The target was a fungal orotidine 5'-phosphate decarboxylase.

Target sequence: MESKKTNLCASIDVTTTAEFLSLIDKLGPHICLVKTHIDIISDFSYEGTIEPLLVLAERHGFLIFEDRKFADIGNTVMLQYTSGVYRIAAWSDITNAHGVTGKGVVEGLKRGAEGVEKERGVLMLAELSSKGSLAHGEYTRETIEIAKSDREFVIGFIAQRDMGVEKKGLIGSS

Starting minibinder sequence: SSRIRLDPYVAEETGRDADDIVTAEEFERRLRAAGIDPDEYMPVIGEDLEEPWLLHPDTMEEIPASEISRRRRQ

This is the structural model for those sequences.
């Protein structure tokens, strides 16, 4: 796939499949990443929601980031990632996890990713920086140490900030 | 060779200025030219922020992608 010439990201937080797919198709040519909360879609079905999403991702060349915020370990987190209604590992390029349960969350997610042919990555949720603040606690330091323990699978961090996408000009423009 | 990366599509501001769009390889070259070893840093994004930063996980140094672009133009 040819390299996309944008770094714009969009959070798509609508509640029906029709709105979800329509908005993503409209924005897709202009963004490199779609961030989802797939469990808010009231009429979700894998065949009706995810399969068309994957067609759009291929068509427009964007990555998918399911903002699931995993916080469990072992077999449980692996099954939360791979199984159930959403089967996140089958379609989401990136997901995220809290460090509260220690590195077991990363180990469990990695086990799930090993069963998938496509590349997968995890962002660790951290309060690394908020509007220029460096106020970090022991939790943040421990979360960074978890990331360092598997830098091939943990591809970075996501900071918990209450900022919209208005700076990118895509979603808040009307 | 099988790991996903938050490379330049997340680490650079490309908004409306096409001259700032670079490949992952070129972005790494620019970091090294600026004295920044990209292997020492990890990307950080906000949940709704468009511009990523780099974090040094040992020193806690943060470098916004816009700062890298600014340094390149000096």

Every structure and binding outcome described here came from computational prediction, not from measurement.

## Mutant 1: P57L

The P57L variant showed far better predicted binding than the starting design. In this binder loop, proline had rested against only the target's K148. Leucine kept that contact, reached I144, R151 and F157, and made a backbone hydrogen bond to R141, so it probably filled a nonpolar patch that proline had left open. Elsewhere, binder I4 traded target R120 for L63, while binder R5 gained contact with target I155 and a hydrogen bond to the R151 backbone. P57L was carried forward.

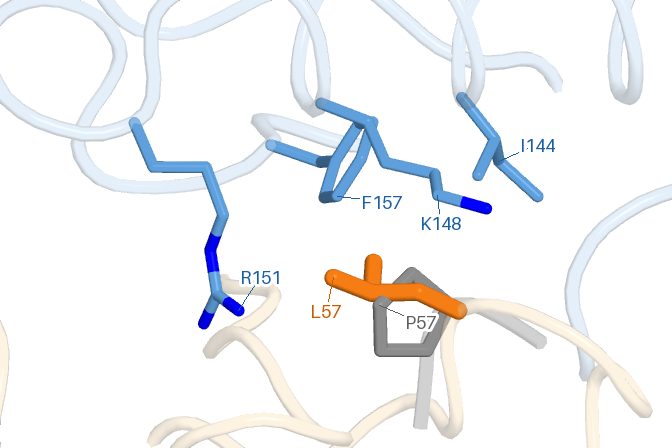
P57L beside target I144, K148, R151 and F157, with the old side chain in gray, the new one in orange and target residues in blue. Only one of the repeated predictions is pictured each time, with dashes for its possible hydrogen bonds; the discussion ignores those that don't recur across predictions.

## Mutant 2: E47D and L49F

With E47D and L49F in place, the binder was predicted to bind worse than the best design so far. Both swaps sat in a loop. D47 kept the contacts with target A159 and Q160 but lay near the negative D67. F49 added target L33 and F65 to leucine's partners, C9 and K35, while binder I4 lost target L63. Charge repulsion or the bulky ring may have outweighed the extra packing.

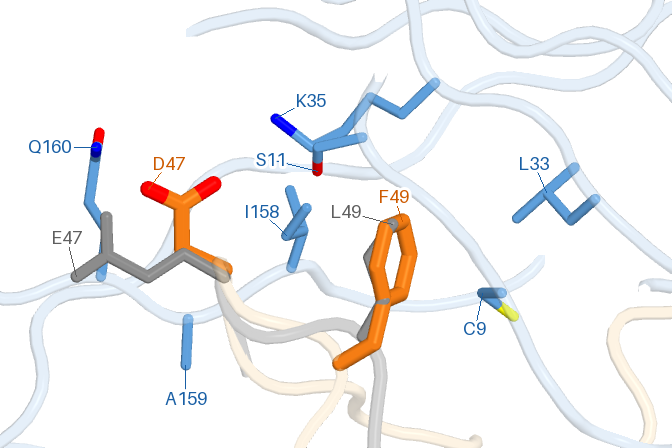
L49F and E47D with target C9, S11, L33, K35, I158, A159 and Q160.

## Mutant 3: D20E and P38I

For D20E with P38I, the computed binding verdict was unfavorable. D20, in the binder's second strand, had touched target N7, and P38, in a loop, had made a backbone hydrogen bond to target R151. Neither replacement found a lasting partner, and binder I4 and R5 lost the contacts gained with P57L. Either swap could have been responsible, and both were dropped.

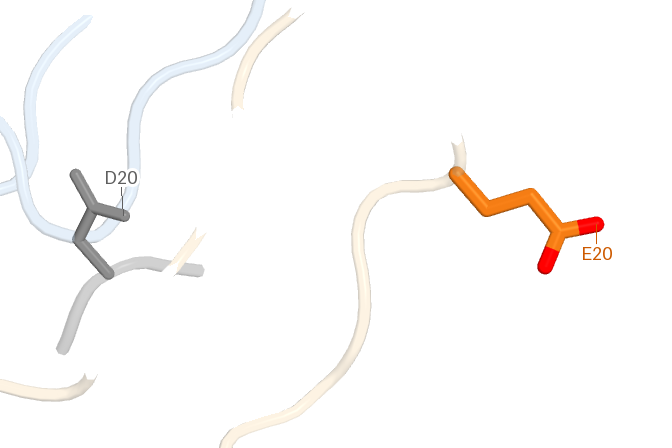
D20E, with the old binder overlaid on the new pose and no target residue near enough to draw.

## Mutant 4: S1M

The S1M variant showed poorer predicted binding. Serine at the binder's tip had no stable contact, whereas methionine leaned on target E152. However, the binder shifted: its I4 moved from target L63 to R120, and its R5 let go of target R151 and I155. The new contacts apparently did not repay that rearrangement, so serine stayed.

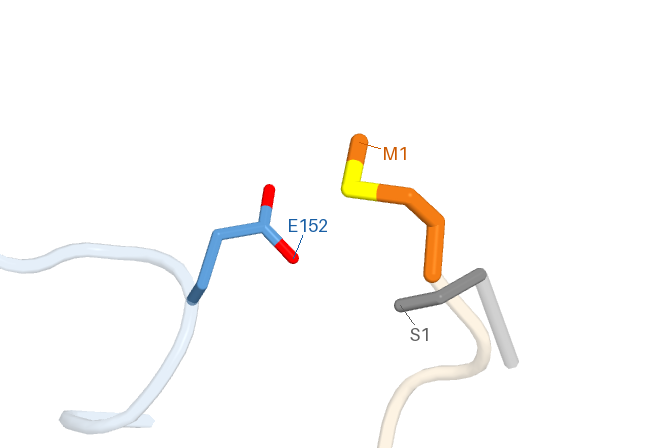
S1M next to target E152.

## Mutant 5: Y9L and V44E

With Y9L and V44E, the binder was expected to bind less well. In the first strand, leucine touched target C9 but lacked the hydroxyl of tyrosine, and the hydrogen bond to target N7 disappeared. In the third strand, E44 stayed against target F157 and added a salt bridge to R161. Despite that charge pair, the pose moved, and the same binder I4 and R5 contacts broke again. Neither swap was kept.

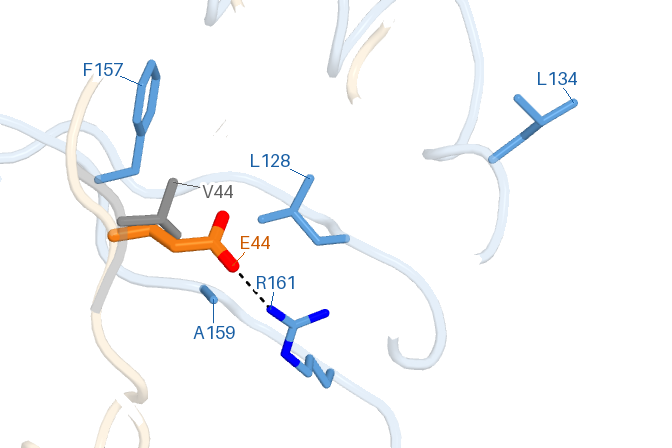
V44E among target L128, L134, F157, A159 and R161.

## Mutant 6: D20S and P38E

Looking at D20S and P38E, the predicted verdict was neutral. Serine still touched target N7, and glutamate preserved the backbone hydrogen bond to target R151, although binder R5 lost target I155. Keeping the N7 and R151 contacts may explain why this pair fared better than mutant 3. The best design so far still carried only P57L.

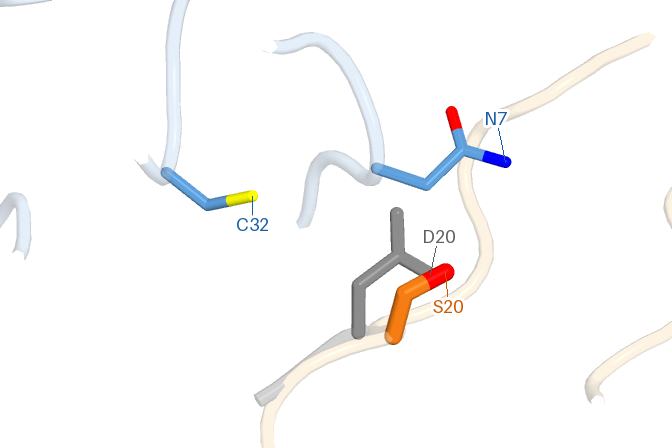
D20S beside target N7 and C32.

## Mutant 7: A11D and G46T

The variant with A11D and G46T showed better predicted binding. In the first strand, position 11 lost its faint contact with target N7. In a loop, T46 grazed target I158 and A159 as glycine had, and also brushed L128. Nearby, binder E47 replaced I45 against target I158, binder W53 moved from target A159 to L134, and binder M60 joined it there. These contacts did not clearly explain the gain. Both swaps were carried forward.

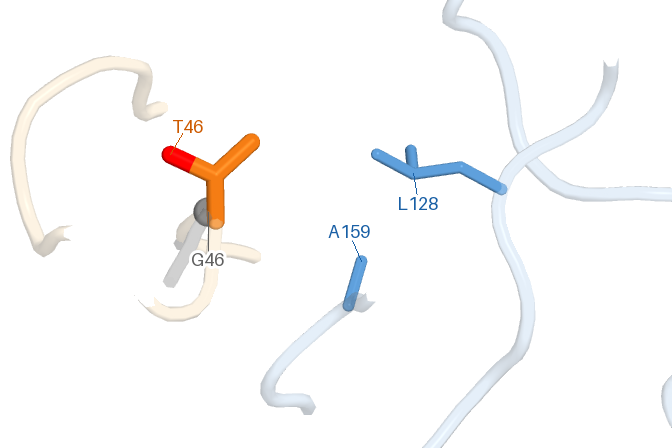
G46T near target L128 and A159.

## Mutant 8: I4N

Once I4N was in place, the binder was predicted to bind far worse than the best design so far. Isoleucine in the first strand had nestled against target L63, but asparagine held no consistent contact. The pose shifted, binder R3 lost target E119, and binder R5 lost its hydrogen bond to target R151. A polar amide was probably a poor substitute for a hydrophobic anchor, and I4 was retained.

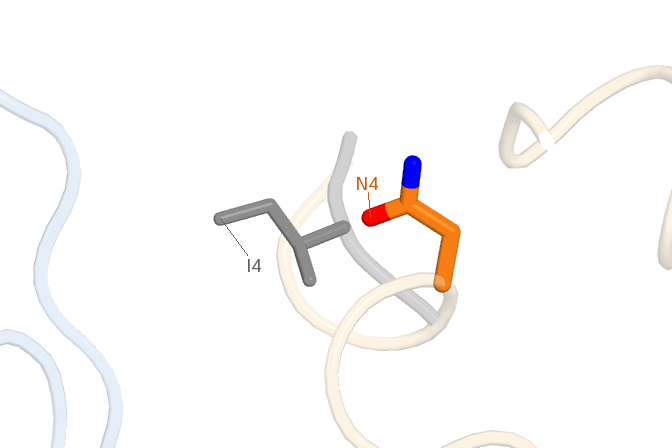
I4N, with the old binder superimposed on the new pose and no target residue within drawing distance.

## Mutant 9: E62Q

For E62Q, the modelled binding verdict was neutral. Glutamate in the fifth strand had touched target S133 and hydrogen-bonded to the L134 backbone. Glutamine instead touched target S130 and bonded to the S129 backbone. One polar attachment to this target loop seemed about as useful as another, and the swap was not adopted.

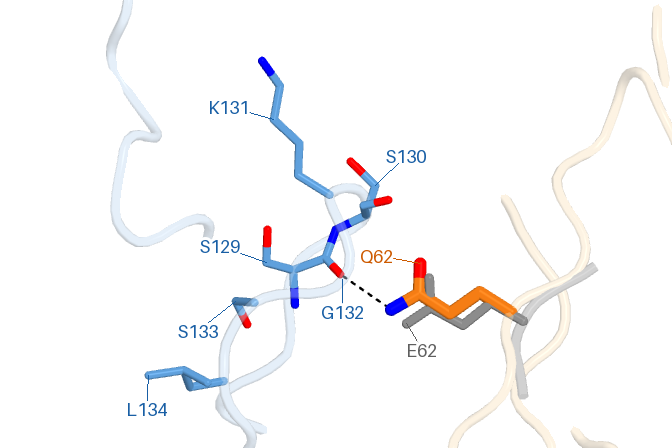
E62Q alongside the target stretch from S129 to L134.

## Mutant 10: I21P and V44A

The I21P and V44A variant showed poorer computed binding. I21, in the second strand, had lain against target C32 and L63, while proline only skimmed S3. The smaller A44 just brushed target F157 and A159. The binder moved, and its I4 and R5 lost target L63, R151 and I155. Proline often suits strands poorly because it lacks a backbone amide hydrogen, but this pair could not isolate its effect. The mutant was set aside.

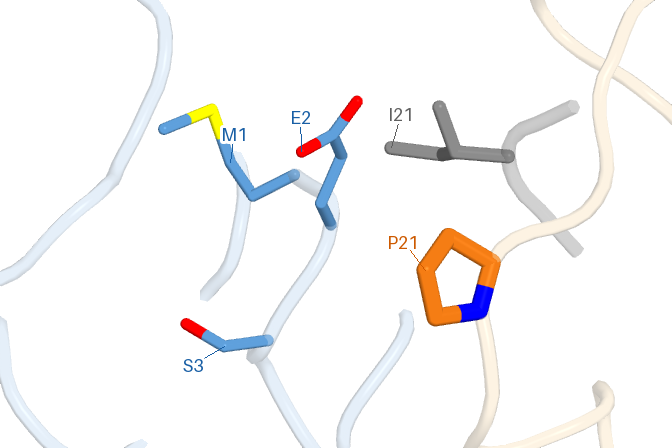
I21P near target M1, E2 and S3, with the old binder overlaid on the new pose.

## Mutant 11: D19I and V44A

With D19I and V44A in place, the binder was predicted to bind better. Aspartate in the second strand had hardly reached target N7 and C32, whereas isoleucine settled against C9 and C32. This time A44 kept its contact with target F157. Binder A18 also gained target N7, and binder L49 gained target F65. A hydrophobic side chain plausibly suited the two cysteines better than a charged one, though D19I was never tried alone. Both swaps joined the best design so far.

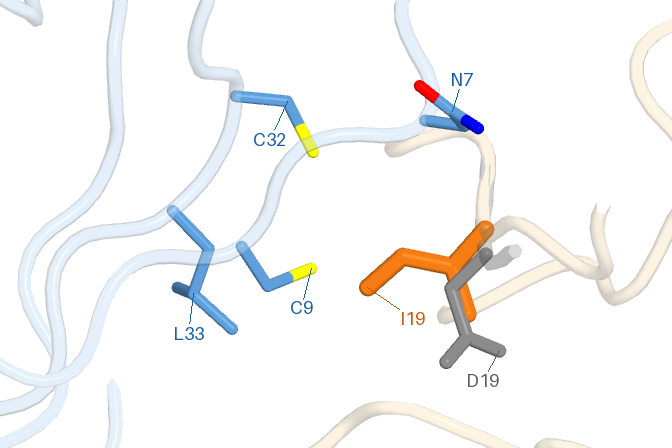
D19I with target N7, C9, C32 and L33.

## Mutant 12: R3K

Looking at R3K, the computed verdict was neutral. Arginine in the binder's opening loop had formed a salt bridge with target E152, and lysine formed one with E119 instead. With acidic partners available to both, either positive side chain seemed to serve. Arginine stayed.

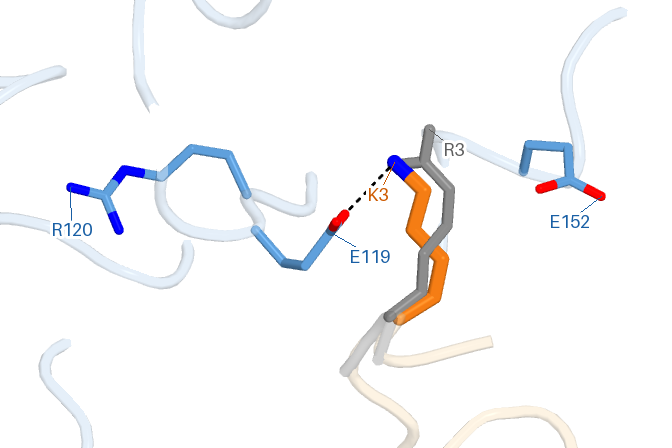
R3K near target E119, R120 and E152.

## Mutant 13: D20E and T46S

The D20E and T46S variant showed essentially unchanged predicted binding. Position 20 exchanged glancing contacts with target K4 and K5 for a hydrogen bond to S3. Serine at 46, like threonine, only grazed target I158 and A159. Binder A44 lost target F157 and binder E62 lost its packing against target D162, so small gains and losses may have cancelled. Neither swap was carried forward.

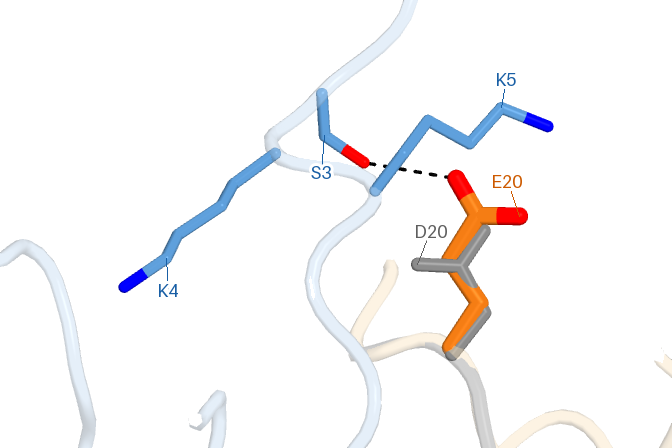
D20E beside target S3, K4 and K5.

## Mutant 14: P43F and D58Y

Carrying P43F and D58Y, the binder was expected to bind far worse. P43, in the third strand, had sat against target G156 and paired backbone to backbone with F157. D58, in a loop, had made a salt bridge to target K148 and a backbone hydrogen bond to R141. The mutant could not be placed reliably on the target, so its contacts were unknown. Crowding at the strand pairing and loss of the salt bridge were both possible causes, and both swaps were dropped.

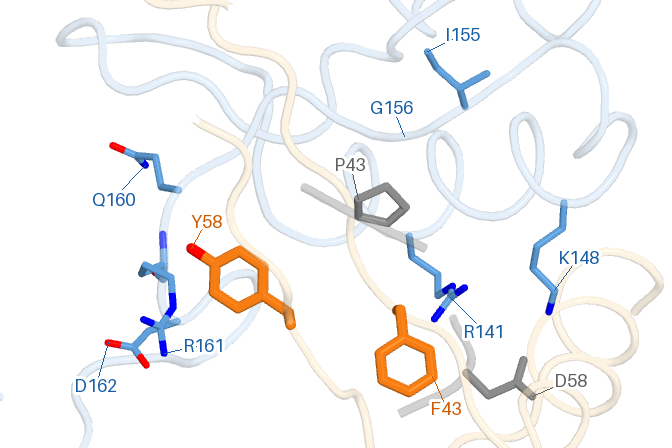
P43F and D58Y overlaid on the earlier design's pose, with target R141, K148, I155, G156 and Q160 to D162.

## Mutant 15: R3K and R32E

For R3K with R32E, the predicted binding verdict was neutral. Lysine again moved the salt bridge from target E152 to E119. Position 32, in the binder's helix, had no persistent target contact with either charge, which probably explained why the reversal was tolerated. The best design so far stayed as it was.

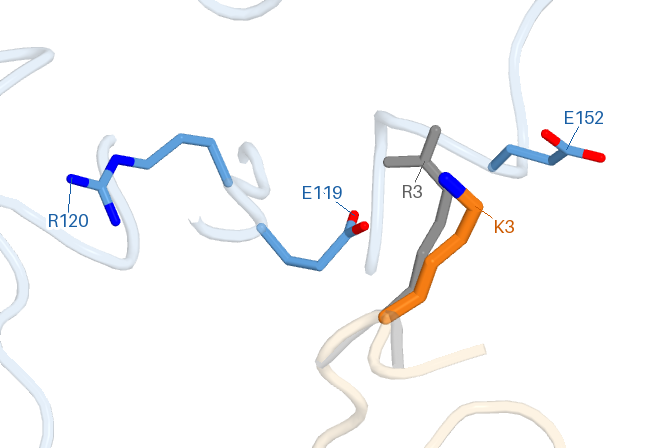
R3K shown with target E119, R120 and E152.

## What this target wants from a binder

The best design overall was mutant 11, which carried A11D, D19I, V44A, G46T and P57L. Its interface was modelled with confidence, and its predicted binding was far better than that of the starting design.

Final sequence: SSRIRLDPYVDEETGRDAIDIVTAEEFERRLRAAGIDPDEYMPAITEDLEEPWLLHLDTMEEIPASEISRRRRQ

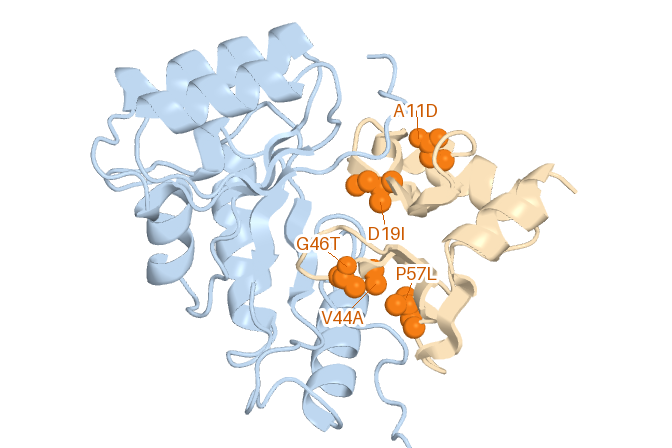
The final complex, with the target in pale blue, the binder in pale orange and side chains that differ from the start as orange spheres.

The predictions favored a backbone pairing flanked by hydrophobic anchors. Binder P43 and I45 hydrogen-bonded to the target backbone at F157 and A159. Leucine at binder position 57, the clearest gain from a single swap, covered the target patch around I144 and F157. Isoleucines at binder positions 4, 19 and 21 covered another, formed by target C9, C32 and L63.

Around those anchors, the predictions allowed more freedom: arginine or lysine at binder position 3, glutamate or glutamine at 62, and small side chains at 44 and 46. The favored design also paired binder E47 and D58 with target K69 and K148.

The predictions disfavored polar asparagine at binder position 4 and methionine at 1. Paired swaps argued less firmly against proline at 21, aromatic rings at 43 and 58, and D47 together with F49. Every poorer mutant that could be placed had lost the contact between binder I4 and target L63, so the predictions favored adding contacts only while that anchor stayed seated.